# Designing a minibinder against superoxide reductase

The target is a superoxide reductase from Halanaerobiales, a member of a family of iron enzymes that reduce superoxide to hydrogen peroxide. The site considered here consists of several β-strands, their adjoining loops and the start of the chain.

Target sequence, possibly one domain of the protein: MGYYDLKKLENTGEDKTALEKKHVPYIQCPDEVKKGEYFEVKVTFGKEITHPMGKDHYIQYFDLYANYASLARVEFTPDMKAEATLNVKLEESCDLNVYAFCNLHGHWEGRKEIKVVE

Starting design, a 92-residue minibinder: EEEEEERIEYENFRERFDLPEVPDFIFDLDINFRRYRGEPFIVYVLLIAHDLDKKKIRLLSLEGKAENREEAIEAAMEFLREHFEPFRAFYR

Modelled complex:
Amino acid sequence: MGYYDLKKLENTGEDKTALEKKHVPYIQCPDEVKKGEYFEVKVTFGKEITHPMGKDHYIQYFDLYANYASLARVEFTPDMKAEATLNVKLEESCDLNVYAFCNLHGHWEGRKEIKVVE
Amino acid sequence: EEEEEERIEYENFRERFDLPEVPDFIFDLDINFRRYRGEPFIVYVLLIAHDLDKKKIRLLSLEGKAENREEAIEAAMEFLREHFEPFRAFYR
């Protein structure tokens, strides 16, 4: 044991393998939101191809972060579609990060910038 | 039908570990263990370090192997000790 898995660091979808296309979290929300007002964040696994969900192979969970603060954790069961929609609010502009775990293919990361305005 | 098929049958679990409090840091740790039949455990570690002073996230990710559950847990602990100590430089 002693190596880093970096295969999940890019979130664009460009030139991605089929594996990456199913696993990299795709974050959908407005690019700009008002401070303190709720807005929708939809996370899908992935952008073009939905990751299968089954007893032996599924996205088990993801964590949603705003920069350095946790916003939510979503635990999946195999009977769920690999997606979730959350309503959150922010006080300042940040990166939204999603860190997810697939029980077969390990950890994955998605990222999206969001601007907070008054 | 193959009951020895290594990629179908698996065991998966998570462990919680107490993390030390570090000024200006919040740590989140995800450790997952998976075993296909006839293979060693695969250990997945993701440490998320939130640096409140520099307002950034640092990620440490590891994937490793162990012969049994006890070794998998110990391997995860060794990874944390090795990489967690560098984060103690954030103490000053």

All structures and effects described here come from a model's prediction of the interface, and none has been confirmed by experiment. Each mutant is made from, and compared with, the best design so far, called the template. The first template is the starting design, which the model cannot place on the target with confidence.

## The binder's strands and helix

With Y10R+A76V, computed binding goes down. Binder Tyr10, on strand 1, trades its ring for a flexible cation, and Ala76, on helix 1, becomes valine, which generally suits helices less well. Neither design has a reliable pose, so contacts cannot explain the difference. Both edits are dropped.

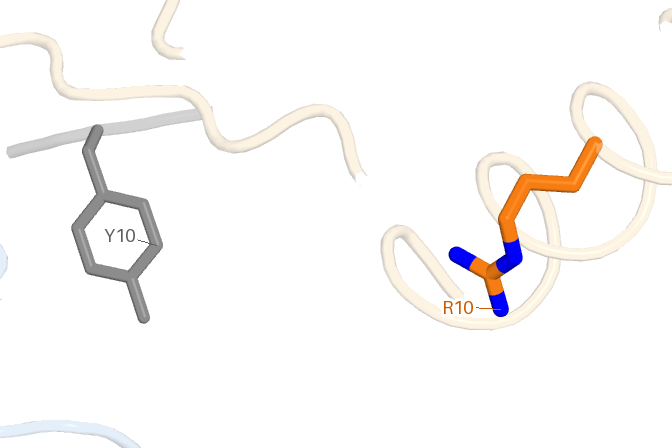
Y10R, with the old binder laid onto the new pose and no target residue near enough to draw; close-ups show old side chains in gray, new ones in orange and target residues in blue. Only one of the repeated predictions is pictured each time, with dashes for its possible hydrogen bonds; the text counts only contacts that most of the models share.

E63A+K65E is predicted to strengthen binding, and this mutant becomes the template. The binder now takes a defined position: on its strand 4, Ala63 rests against target Tyr4, and Glu65 grazes target Met1. A small nonpolar group may fit beside the target's N-terminal segment better than glutamate, but the charge reversal at position 65 could also contribute.

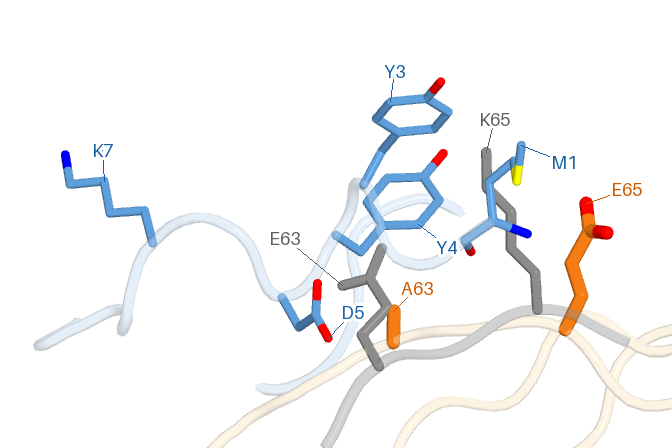
E63A+K65E beside target Met1, Tyr3, Tyr4, Asp5 and Lys7.

The predicted effect of R16Y+D30V is negative. In the template, binder Arg16 on strand 1 hydrogen-bonds to the backbone of target Tyr68. Binder Asp30 on strand 2 lies against target Tyr61, hydrogen-bonds to it and forms a salt bridge with target Arg73, though it also sits near the like charge of target Asp63. The mutant has no dependable pose. Valine would relieve that repulsion, but the polar partnerships given up at the two positions probably matter more. The template stays.

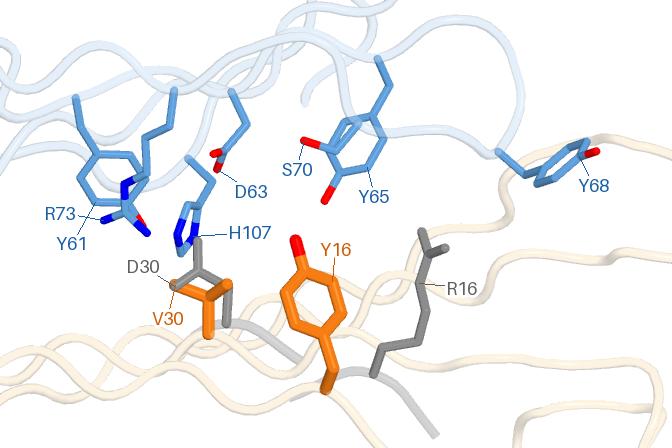
R16Y+D30V with target residues including Tyr61, Asp63, Tyr68 and Arg73.

Y44A+L46F is far less likely to bind, by the model, and is discarded. Both positions lie on binder strand 3. Tyr44 covers target Phe101 and Gly106 and hydrogen-bonds to the backbone of target Leu104, while Leu46 nestles against target Tyr99 and His107. After the edits, the model can no longer place the binder reliably. Alanine lacks both the ring and the hydroxyl, a plausible cause, although the bulkier Phe46 may add to the problem.

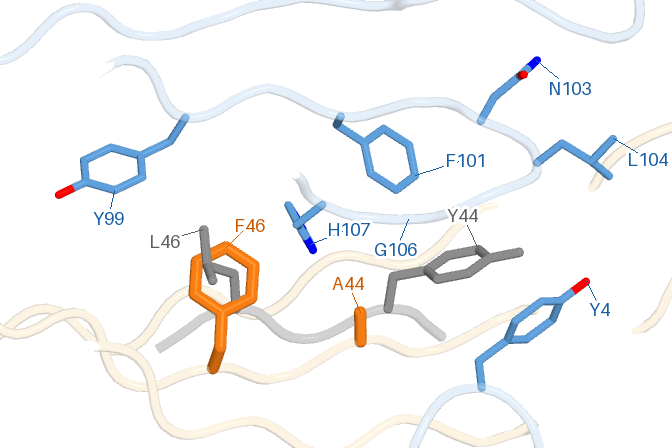
Y44A+L46F laid onto the template's pose, near target Tyr99, Phe101, Leu104, Gly106 and His107.

For I57A+E78R, computed binding goes up sharply, and both edits are carried forward. Binder Ile57 on strand 4 only brushes target Asn67, Asn97 and Tyr99, and alanine keeps just the light touch on Tyr99. On helix 1, Glu78 has no lasting partner, whereas Arg78 just reaches target Tyr4. Elsewhere, binder Lys55 gains a salt bridge with target Glu92. Trimming position 57 may let this end of the strand settle more favorably, but the two edits cannot be separated. Notice that the clearest new interaction belongs to an unedited residue.

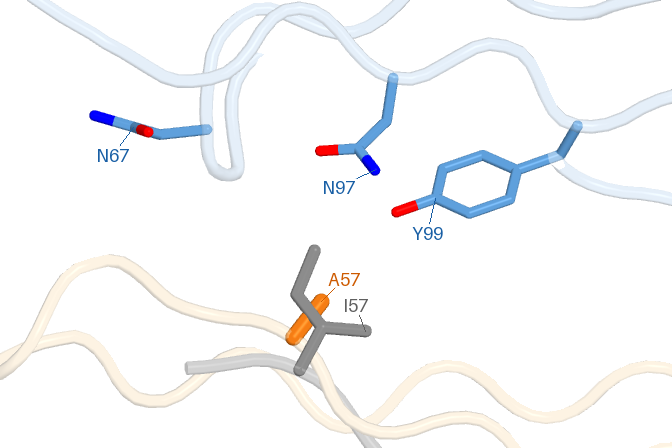
I57A with target Asn67, Asn97 and Tyr99.

L46F+L62V is predicted to weaken binding and is not kept. Binder Phe46 meets the same target residues as leucine, Tyr99 and His107. On strand 4, the shorter Val62 loses the contact that Leu62 makes with target Leu6. Binder Ile48 gains packing against target Tyr65, but binder Asn12 loses its hydrogen bond to target Tyr61. The losses seem to outweigh the gain, with neither edit singled out.

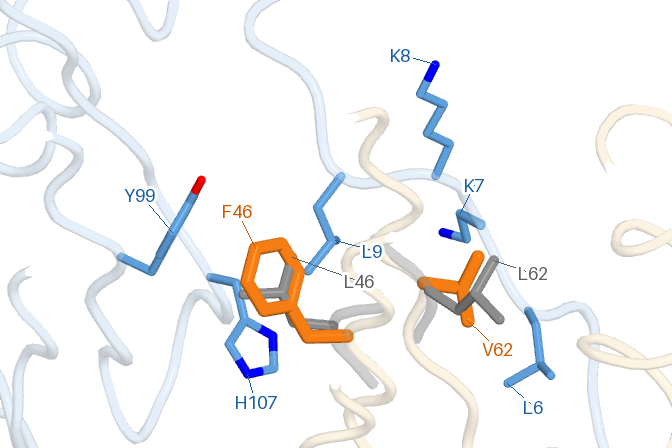
L46F+L62V with target Leu6, Lys7, Lys8, Leu9, Tyr99 and His107.

## The target loop around Asn103

R16E+R34I has a strongly negative predicted effect, so the template is unchanged. Binder Glu16 cannot donate the hydrogen bond that arginine makes to the backbone of target Tyr68, and it finds no other steady partner. On strand 2, binder Arg34 hydrogen-bonds to the backbone of target Asn103, whereas Ile34 lies against Phe101 and Asn103. Binder Tyr36 also gains contact with target Leu104. The added packing apparently fails to offset the loss of hydrogen bonds and positive charge.

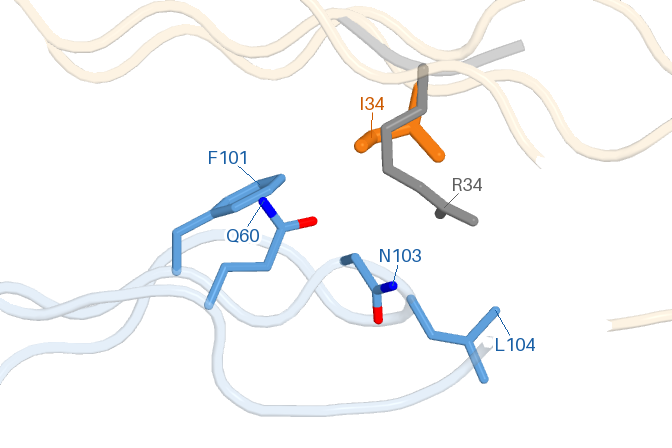
R34I with target Gln60, Phe101, Asn103 and Leu104.

R34I+E74R is more likely to bind, by the model, and becomes the template. Binder Ile34 again exchanges a hydrogen bond for packing against target Phe101 and Asn103. Position 74 on helix 1 has no steady target contact before or after, and binder Asn12 loses its hydrogen bond to target Tyr61. A branched hydrocarbon plausibly suits the ring of Phe101, though an indirect contribution from Arg74 remains possible. The comparison also suggests that R16E is the liability in the previous mutant.

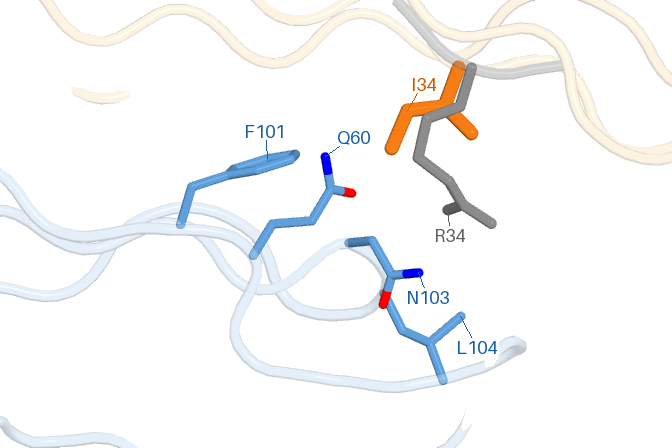
R34I beside target Gln60, Phe101, Asn103 and Leu104.

## The target's tyrosines and N-terminal segment

Computed binding goes down steeply with H50K+G64V, which is set aside. Binder His50 on strand 3 sits against target Tyr65 and Tyr68, and Gly64 on strand 4 skims target Asp5 and Leu6. The mutant's placement is uncertain. Lysine may be a poor substitute for a flat ring beside the tyrosines, and valine may crowd a spot where glycine allows close approach.

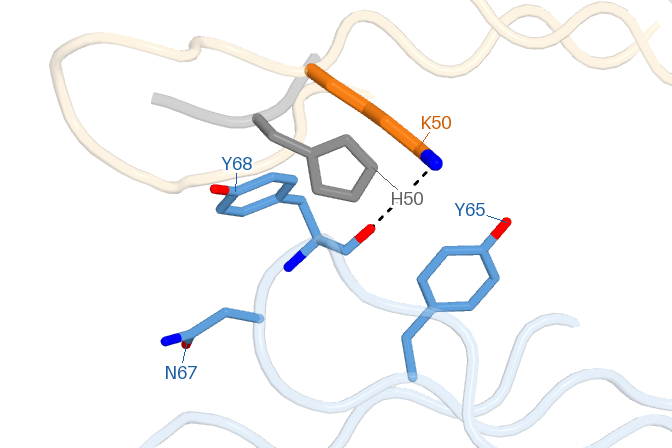
H50K with target Tyr65, Asn67 and Tyr68.

N12E+L52R is predicted to weaken binding greatly. In the template, binder Asn12 on strand 1 hydrogen-bonds to target Arg73, and Leu52, in a binder loop, leans on target Tyr68. Glutamate might seem a natural partner for Arg73, yet no trustworthy pose emerges. Introducing charge at either neutral contact could be responsible, and neither edit is kept.

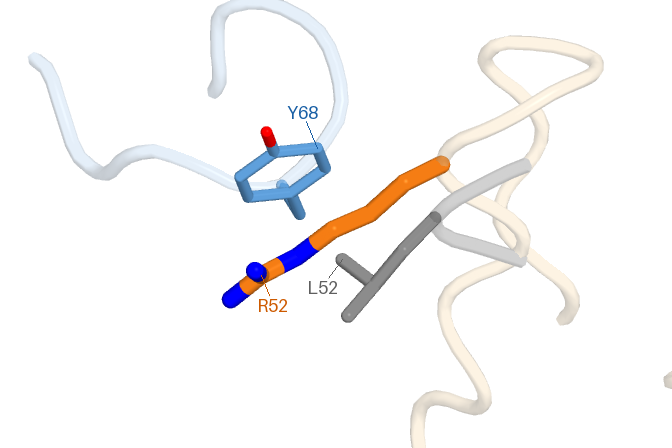
L52R beside target Tyr68.

For L46F+G64V, the predicted effect is negative, and the template stands. Binder Phe46 retains target Tyr99 and His107 as partners. Val64 lightly touches target Gly2 in place of Asp5 and Leu6, and binder Glu67 loses its packing against target Met1, suggesting that the N-terminal segment shifts. Each edit has earlier appeared in a mutant that loses its pose. Because the pose survives here, their earlier partners, Y44A and H50K, look like the more disruptive changes.

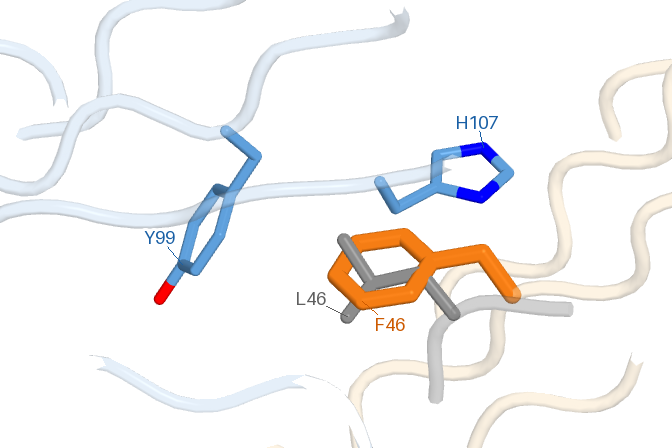
L46F with target Tyr99 and His107.

By the model, F13I+L52R is much less likely to bind, and it is dropped. Binder position 13 on strand 1 has no stable target contact as either residue, and Arg52 still lies against target Tyr68. The contacts therefore do not explain the result. Both mutants containing L52R fare badly, which hints that Tyr68 prefers a nonpolar neighbor, but removing Phe13 might also disturb the binder's own fold.

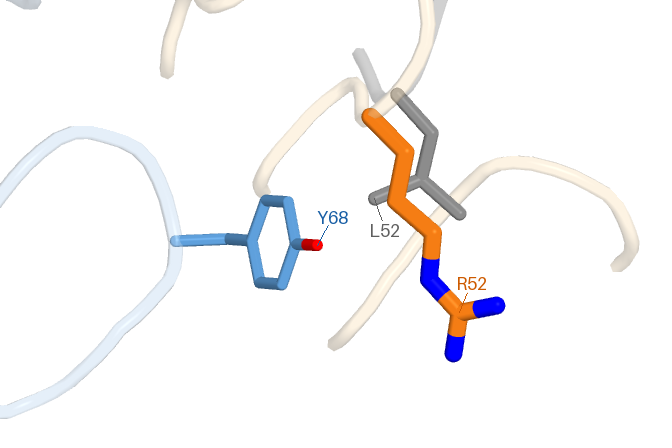
L52R with target Tyr68.

I8M+D28P sends computed binding far down and is rejected. Binder Ile8 on strand 1 makes only glancing contact with target Lys55 and Asp56, while Asp28 on strand 2 both touches and hydrogen-bonds to target Tyr65. The model finds no convincing arrangement for the mutant. Proline is the likelier cause, since it removes the carboxylate and also lacks the backbone NH used in strand pairing.

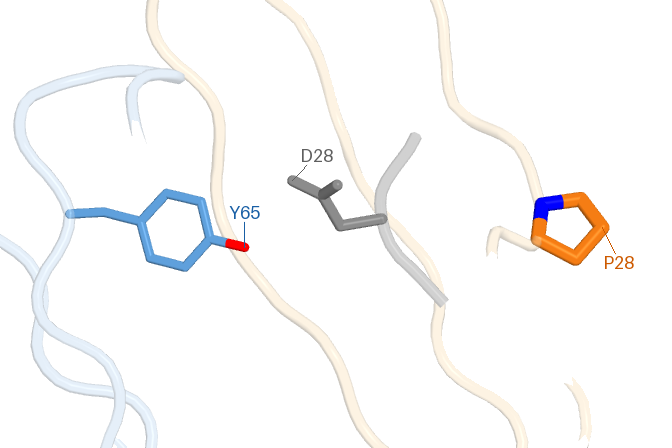
D28P laid onto the template's pose, beside target Tyr65.

V43A+I48L is predicted to weaken binding, leaving the template as it is. Both edits are on binder strand 3. Val43 rests on target Leu6, a contact that alanine does not maintain. Leu48 keeps isoleucine's contact with target Tyr99 and adds Tyr65. As in the mutant containing L62V, a gain at Tyr65 accompanies a loss at Leu6, suggesting that covering Leu6 is worth more.

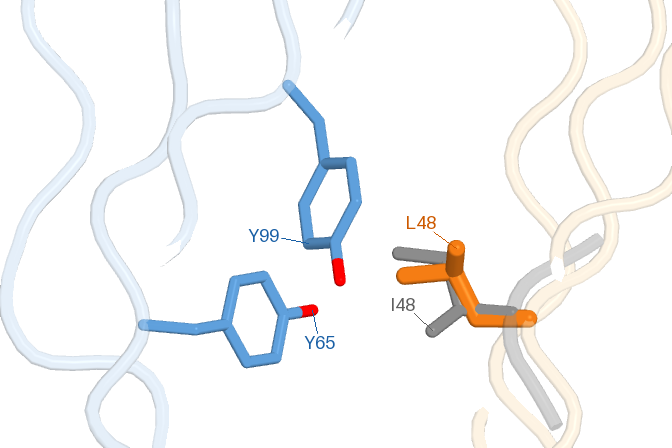
I48L with target Tyr65 and Tyr99.

The predicted effect of Y44F+H50K is strongly negative, and the mutant is discarded. Phenylalanine preserves the ring that binder Tyr44 presents to target Phe101 and Gly106, but has no hydroxyl to offer the backbone of Leu104. Lysine again replaces the binder ring beside target Tyr65 and Tyr68. Both mutants carrying H50K lack a reliable pose, so this result cannot establish how much the hydroxyl matters.

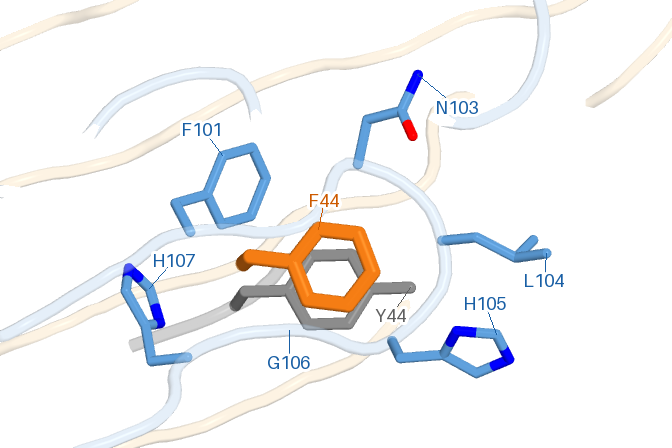
Y44F with target Phe101, Asn103, Leu104, His105, Gly106 and His107.

## Binder loops and charged contacts

With L52T+K56H, computed binding goes down by a wide margin, and the template is retained. Threonine offers target Tyr68 less nonpolar surface than binder Leu52 does. On strand 4, binder Lys56 forms a salt bridge with target Asp95 despite the nearby positive charge of target Arg111, and the shorter, mostly neutral histidine is unlikely to preserve it. Either change could explain why the binder loses its defined position.

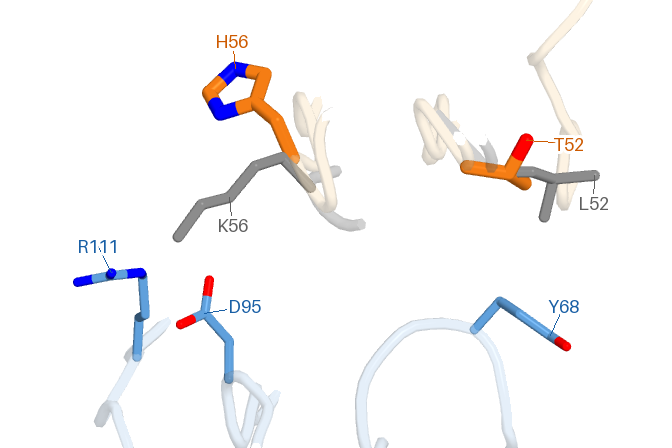
L52T+K56H laid onto the template's pose, with target Tyr68, Asp95 and Arg111.

R14D+A66I is far less likely to bind, by the model, and is not adopted. Binder Arg14 on strand 1 lies against target Arg73 despite their like charges, and Ala66, in a binder loop, sits against target Tyr4. Aspartate would remove the repulsion, yet the mutant cannot be placed with confidence. Arginine's long side chain may supply useful packing, or isoleucine may be too bulky beside Tyr4.

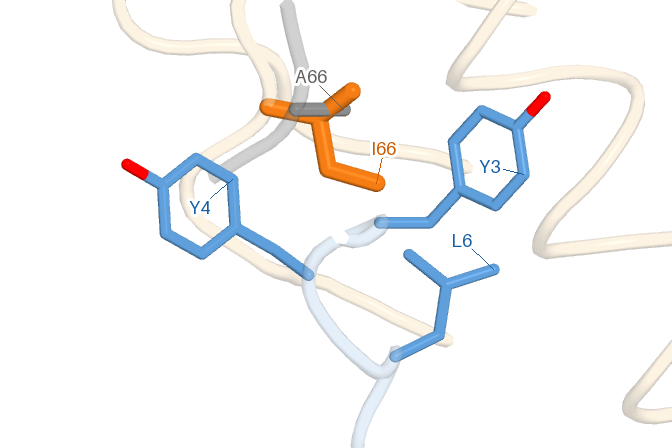
A66I with target Tyr3, Tyr4 and Leu6.

## The whole interface

The best design carries R34I+I57A+E63A+K65E+E74R+E78R. Its computed binding is far above that of the start, and its interface is predicted with confidence.

Final sequence: EEEEEERIEYENFRERFDLPEVPDFIFDLDINFIRYRGEPFIVYVLLIAHDLDKKKARLLSLAGEAENREEAIRAAMRFLREHFEPFRAFYR

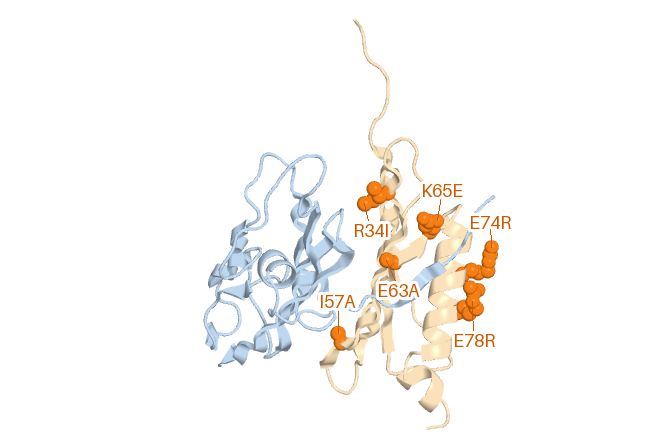
The final complex, with the target in pale blue, the binder in pale orange and side chains that differ from the start as orange spheres.

The predictions favor a binder that pairs a strand with the target's N-terminal segment. In the final model, binder Ser61, Ala63 and Glu65 form backbone hydrogen bonds with target Leu9, Lys7 and Asp5, respectively. Small residues appear to suit binder positions 63, 64 and 66, while Val43, Leu62 and Ala75 provide nonpolar cover for target Leu6.

Across the target's aromatic surface, the model favors hydrocarbons and rings: binder Ile34 and Tyr44 on Phe101, Leu46 and Ile48 on Tyr99, His50 on Tyr65 and Tyr68, and Leu52 on Tyr68. Polar partners complete the fit. Binder Arg16 bonds to the backbone of target Tyr68, Asp28 to Tyr65, Asp30 to Tyr61 and Arg73, and Asn12 to Arg73. Next to the small Ala57, binder Lys55 and Lys56 pair with target Glu92 and Asp95.

The predictions argue against shrinking the side chains over target Leu6, putting positive charge at binder positions 50 or 52, enlarging Leu46, stripping the ring from Tyr44, placing proline in strand 2 or removing these polar partners. Because every mutant pairs two edits, each preference at a single position remains an inference.